Researcher: The target is an Imm40 family immunity protein from Listeria, possibly one domain of it: MGVNEVAWHYSDVAQVINILTRNGYIILGGDVYQLLNNSIEVTYDNWYFNTEDNEEGIRLSEEKTKDYIESYYERFGENFIYSIVYKKI

The starting minibinder is: MKEIIVKLSEEEFKIKIETRYLFREIENEFEELKKSGKLTKEKAKKLIKKAEEGMEEIMGDLPPPPNGEELISEMKNWLKEN

Predicted complex (target, then binder):
């Protein structure tokens, strides 16, 4: 069997992050996939970081996630999408 | 907002998870040893070897993941400078 994951384009992902953090979720990291003409390719690139399970941790996880994705977009361009790993605190 | 569904085969998922754990564990150890002042050239060489051998075993003929390549390069640069 396989696994399905949900991902978002750079233009949408900041809003997803804001929704998660406003609702008390801390972001643990995520995965990067590449959009091709007729397919989606696994890059095996990802990010992960630990923050405290509190309001400051939520804020830091949001900041670090946005920084990672902005850097990735700047370095590699618009043809990538991002999945987010998160948990409720 | 537009959700995009990524369909991963069992093998793609396995490779994703294995590479994540491999490089996360190596990076955590490398950074902890640096922060504590306990990183030696011998330990850095062992981490580099573990990363290179693990990546070859997991990926086979697939291109190496960028974050794994960047981590190995970072450790090699540390080794070169120390």

Modeller: All structures and outcomes here are computed by comparing predicted interfaces, and none is measured.

Researcher: Assuming the binder carries I4V+E70D, does it beat the starting design?

Modeller: Most likely, yes: predicted binding improves, and this becomes the reference. Binder V4 keeps the strand's backbone hydrogen bond with target A7 and still rests against target I81. Binder D70 keeps the salt bridge to target R75. Nearby, binder P66 now touches target F76, and binder N67 gains hydrogen bonds to target Y68 and the N46 backbone. The shorter side chains may allow a closer fit, but neither edit can be credited alone.

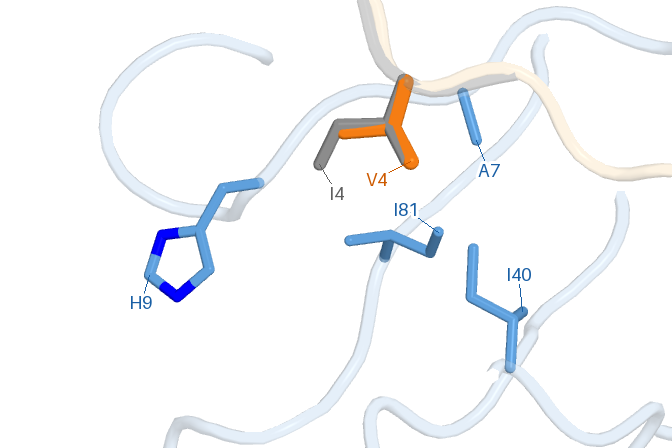
I4V beside target A7, H9, I40 and I81, with the old side chain gray, the new one orange and target residues blue. Each close-up shows one of several predicted models, with close polar atoms joined by dashes; some don't hold up in repeat predictions, and the text doesn't count them.

Researcher: True or false: M1H+I15V favors binding relative to the reference.

Modeller: False; predicted binding is far weaker. Binder M1 lies across target D12, Q15, V16 and I19. Histidine hydrogen-bonds to Q15 and still touches V16, but loses D12 and I19. In the binder's first helix, V15 still meets target Y44. Reduced nonpolar coverage at either site could be responsible.

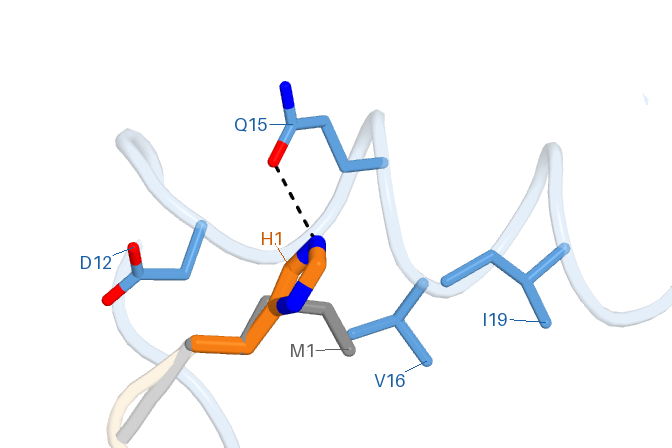
M1H with target D12, Q15, V16 and I19.

Researcher: Could V4M+I15F cost the binder some of its grip?

Modeller: Yes, the predicted grip loosens sharply, and the binder has no reliable placement. In the reference, binder V4 sits against target I81 and binder I15 against target Y44. Both replacements are larger, so crowding is plausible, but there are no trustworthy new contacts to check.

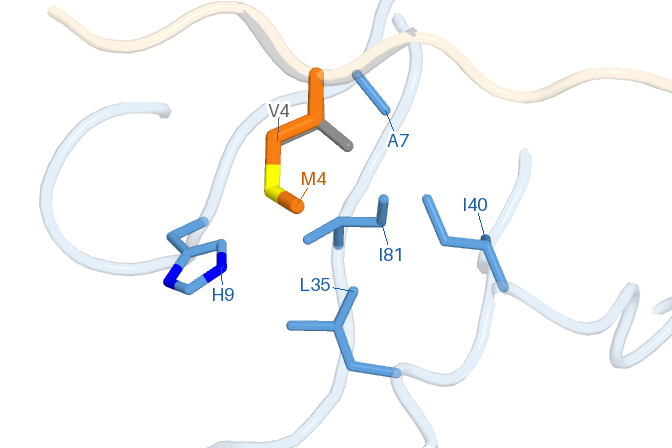
V4M with target A7, H9, L35, I40 and I81.

Researcher: With E10R, does the binder hold on more firmly?

Modeller: No, about as firmly in the prediction, so the reference stays. Binder E10, early in the first helix, touches target M1; arginine makes a backbone-to-backbone hydrogen bond with it instead. Binder N67 also loses contact with target Y68. Charge at position 10 seems to matter little.

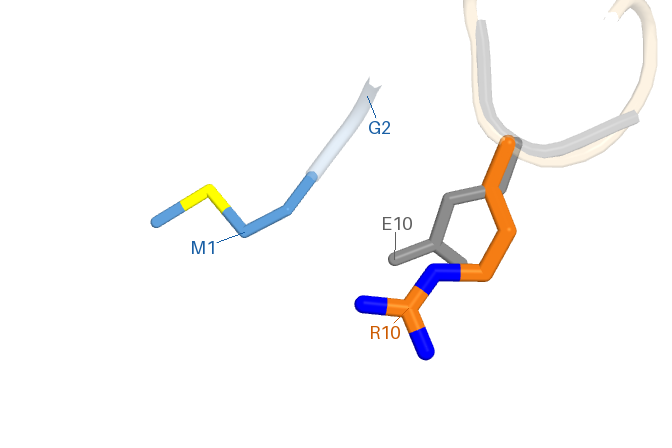
E10R with target M1 and G2.

Researcher: Does V6Y+R20F reduce binding?

Modeller: Yes, predicted binding drops greatly, and no dependable arrangement emerges. In the reference, binder V6 pairs with the backbone of target E5 and nestles against target Y33 and I40. Binder R20 forms a salt bridge with target D31 and touches N46. Tyrosine may overfill the first site, and phenylalanine cannot supply the charge at the second. Either could explain the loss.

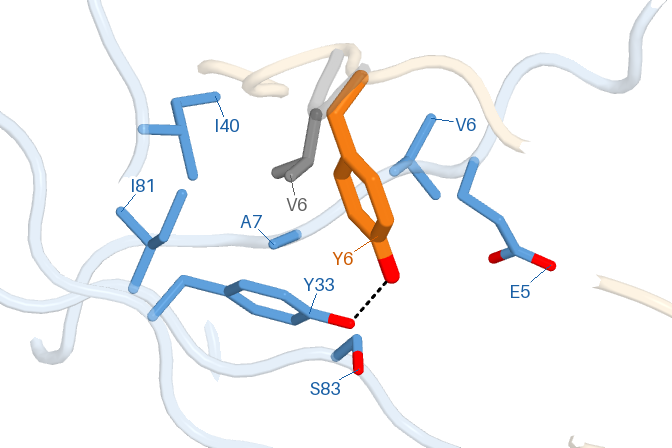
V6Y with target E5, V6, A7, Y33, I40, I81 and S83.

Researcher: Assuming K16L is built, does it outdo the reference?

Modeller: Probably not; it is predicted to fall far short. From the first helix, binder K16 forms salt bridges with target E5 and D31, hydrogen-bonds to Y33 and lies against Y44. Leucine touches D31, Y33 and Y44 but makes none of those polar bonds. It probably covers an acidic spot without offering a compensating charge.

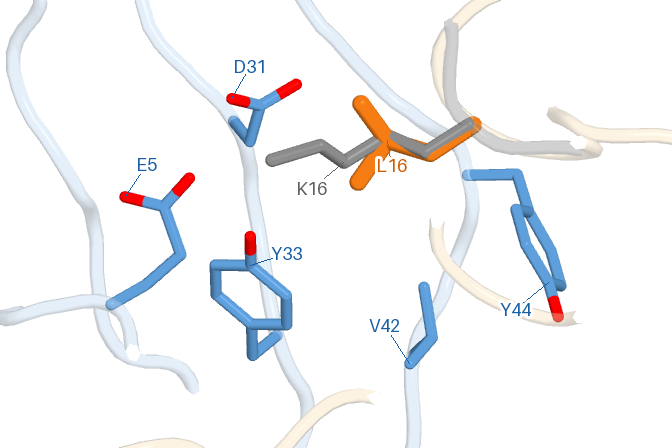
K16L with target E5, D31, Y33, V42 and Y44.

Researcher: True or false: E12L+D70H favors binding.

Modeller: False; it is predicted to disfavor binding strongly, leaving the binder's position uncertain. In the reference, binder E12 leans on target V42, and binder D70 pairs with target R75. Histidine lacks the negative charge for that pairing, which is a possible cause, though leucine could also contribute.

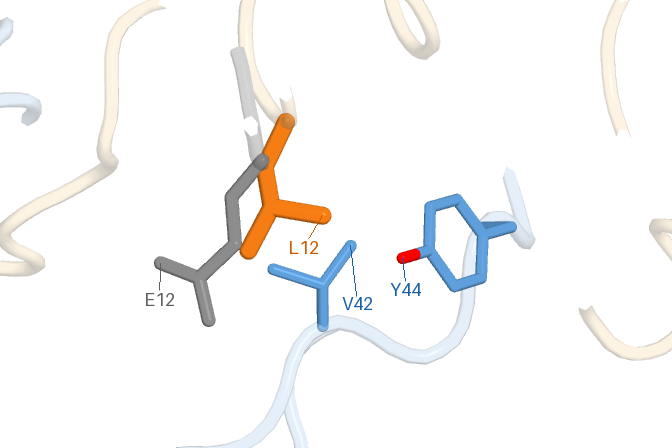
E12L with target V42 and Y44.

Researcher: Could I15R+E27D loosen the grip?

Modeller: No, the predicted grip tightens, and this is the new reference. Binder R15 lies against target Y44, as isoleucine does, and adds a hydrogen bond to it. Further along that helix, binder E27 has no consistent partner, whereas D27 hydrogen-bonds to target Y48. Tyrosine offers both a ring to lean on and a polar hydroxyl, which may suit these replacements, but their contributions can't be separated.

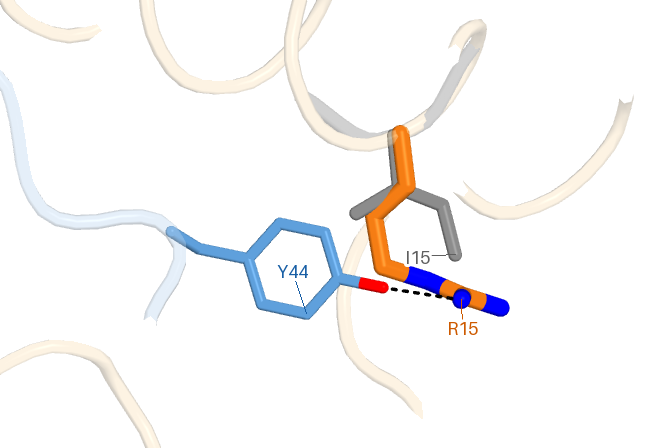
I15R with target Y44.

Researcher: Given K16V, is the binder's hold any firmer?

Modeller: No, the modelled hold is much weaker. Valine keeps only the contact with target Y44, giving up the salt bridges to E5 and D31 and the hydrogen bond to Y33. Binder L8 also loses touch with target E5. Since leucine fares badly too, the site appears to need lysine's reach and positive tip.

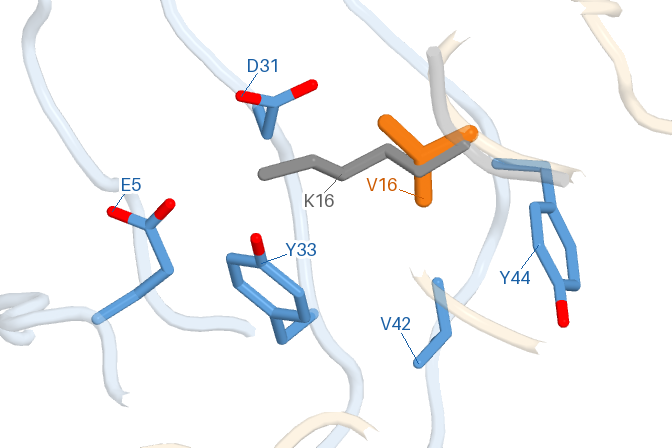
K16V with target E5, D31, Y33, V42 and Y44.

Researcher: Does V4R+N67E weaken binding?

Modeller: Yes, greatly, according to the prediction. Binder R4 retains the contacts with target A7 and I81. In the binder's third helix, E67 keeps hydrogen bonds to target D45 and Y68, but loses the one to the N46 backbone and brings a negative charge close to D45. Binder E10 gains a hydrogen bond to target M1's backbone. Repulsion from D45 is a reasonable suspect, although arginine beside nonpolar I81 may also hurt.

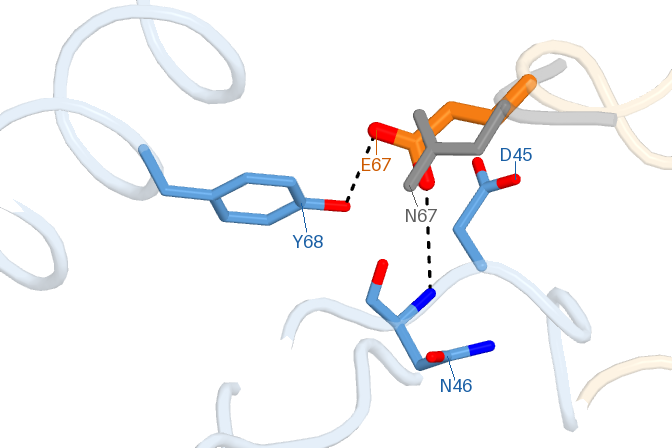
N67E with target D45, N46 and Y68.

Researcher: Assuming N67S goes in, does it beat the reference?

Modeller: Probably not; predicted binding is about even, and the reference stands. Binder S67 keeps its backbone hydrogen bond to target D45 and adds a side-chain one, while the bonds to target N46 and Y68 disappear. The trade seems balanced, suggesting that a small, neutral polar residue is enough here.

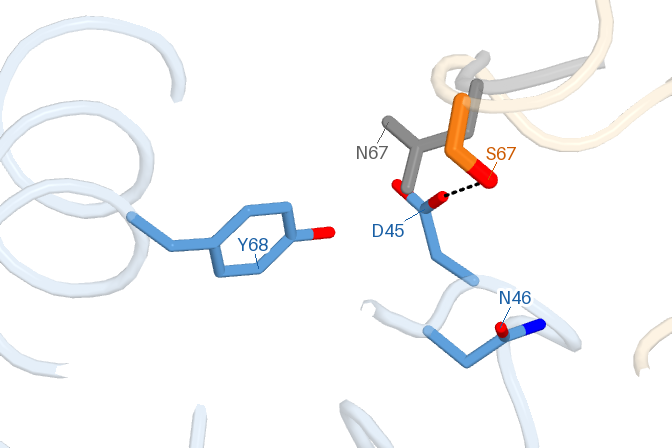
N67S with target D45, N46 and Y68.

Researcher: True or false: P66N favors binding.

Modeller: True; predicted binding improves, and P66N joins the reference. In the third helix, binder P66 rests against target D45 and F76, but proline has no backbone NH to donate. Asparagine keeps both contacts and hydrogen-bonds to D45 through its backbone and side chain. Those bonds probably account for the gain, even though binder L8 loses contact with target V42.

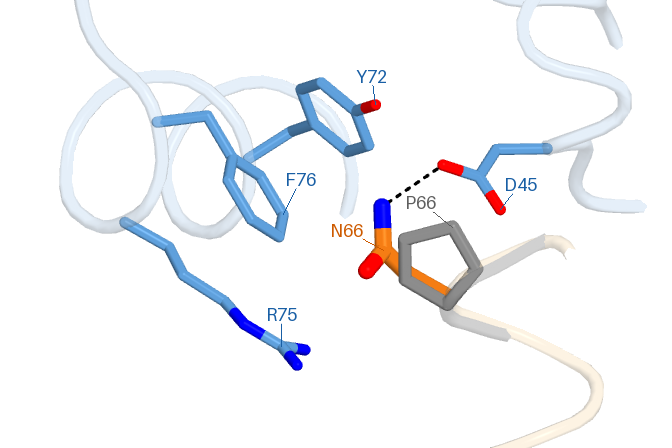
P66N with target D45, Y72, R75 and F76.

Researcher: Could E3K+M59L cost some grip?

Modeller: Yes, the predicted grip loosens. Binder K3, just before the strand, still touches target V6 and W8, and L59 in the binder's second helix still touches target Y44. Binder M1 slips off target I19, but the contacts don't clearly explain the loss or single out either edit.

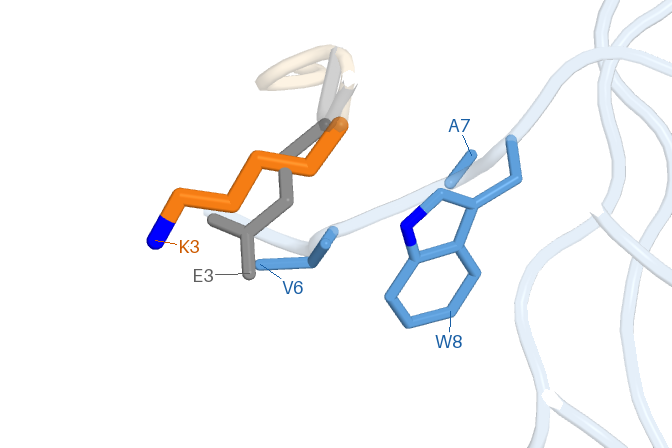
E3K with target V6, A7 and W8.

Researcher: With K7N, does the binder cling more firmly?

Modeller: No, it is expected to bind about as before, so the edit isn't kept. On the binder's strand, K7 only grazes target V3 and N4. Asparagine hydrogen-bonds to N4, and binder L8 regains target V42. The new bond may merely replace bonds to water.

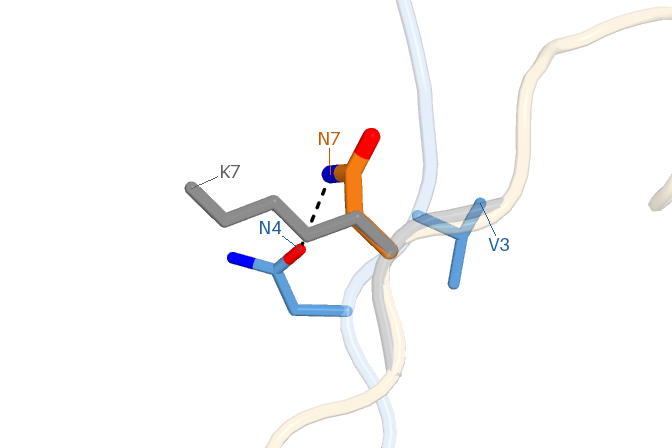
K7N with target V3 and N4.

Researcher: Does N66D reduce binding?

Modeller: Yes, the predicted reduction is large. Binder D66 gains a salt bridge to target R75, but loses the F76 contact and the side-chain hydrogen bond to target D45, whose like charge is now close. Binder N67 loses its bonds to target D45 and the N46 backbone, bonding to N46's side chain instead, and binder R20 leaves N46. Aspartate is nearly asparagine's shape, so charge is the likely cause.

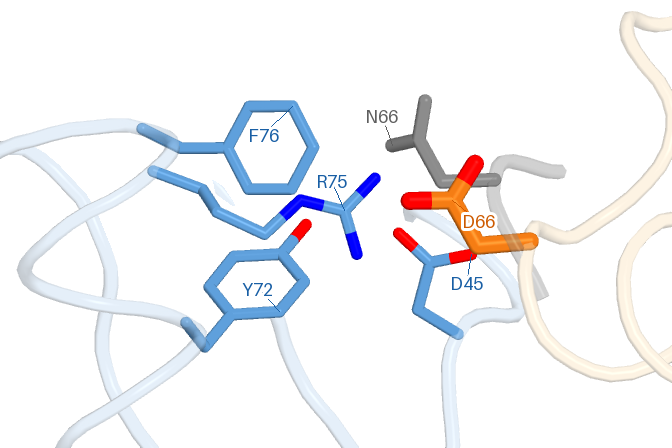
N66D with target D45, Y72, R75 and F76.

Researcher: Assuming K7N+R24S is made, does it surpass the reference?

Modeller: Probably not; the prediction puts them about level, and the reference stays. Binder N7 again hydrogen-bonds to target N4, and binder L8 regains target V42. In the first helix, S24 touches target Y48 as arginine does. Since K7N alone is neutral, position 24 seems to need neither arginine's length nor its charge.

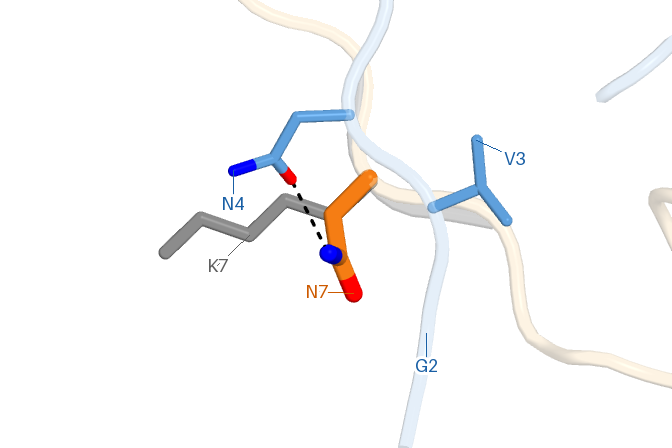
K7N with target G2, V3 and N4.

Researcher: Which design is best overall?

Modeller: The one carrying I4V+I15R+E27D+P66N+E70D. Its interface is confidently modelled, and its predicted binding is far better than the starting design's. In this structure, binder N28 rather than D27 hydrogen-bonds to target Y48, so the D27 bond may not be dependable.

Its sequence is: MKEVIVKLSEEEFKRKIETRYLFREIDNEFEELKKSGKLTKEKAKKLIKKAEEGMEEIMGDLPPPNNGEDLISEMKNWLKEN

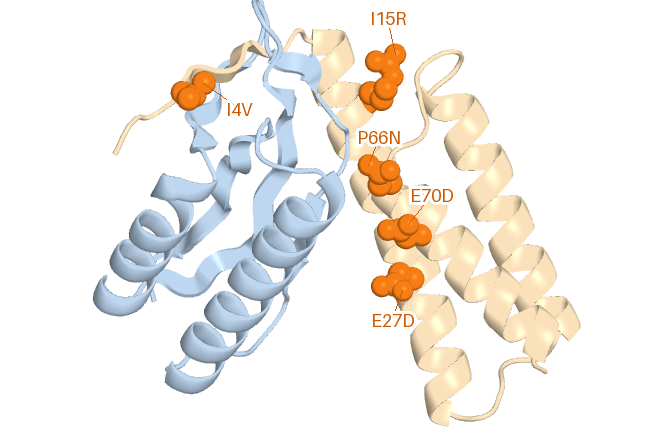
The whole final complex, with the target pale blue, the binder pale orange and side chains that differ from the start as orange spheres.

Researcher: What does this target want from a binder?

Modeller: The predictions favor a strand whose positions 4, 6 and 8 pair with the backbone of target A7, E5 and V3. Compact nonpolar side chains suit 4 and 6, with methionine at binder position 1 covering target V16 and I19. Bulkier residues at 4 or 6 fare badly, though only alongside other edits.

In the first helix, the clearest preference is lysine at 16, reaching target E5, D31 and Y33. The best design also has R20 pairing with target D31, and R15 both leaning on and hydrogen-bonding to target Y44. Binder positions 7, 10 and 24 appear more tolerant.

In the third helix, the predictions favor neutral hydrogen-bond donors facing target D45, with asparagine at 66 and asparagine or serine at 67, and an acid at 70 for target R75. They argue against a nonpolar residue at 16 and against negative charge beside target D45, at 66 and probably at 67.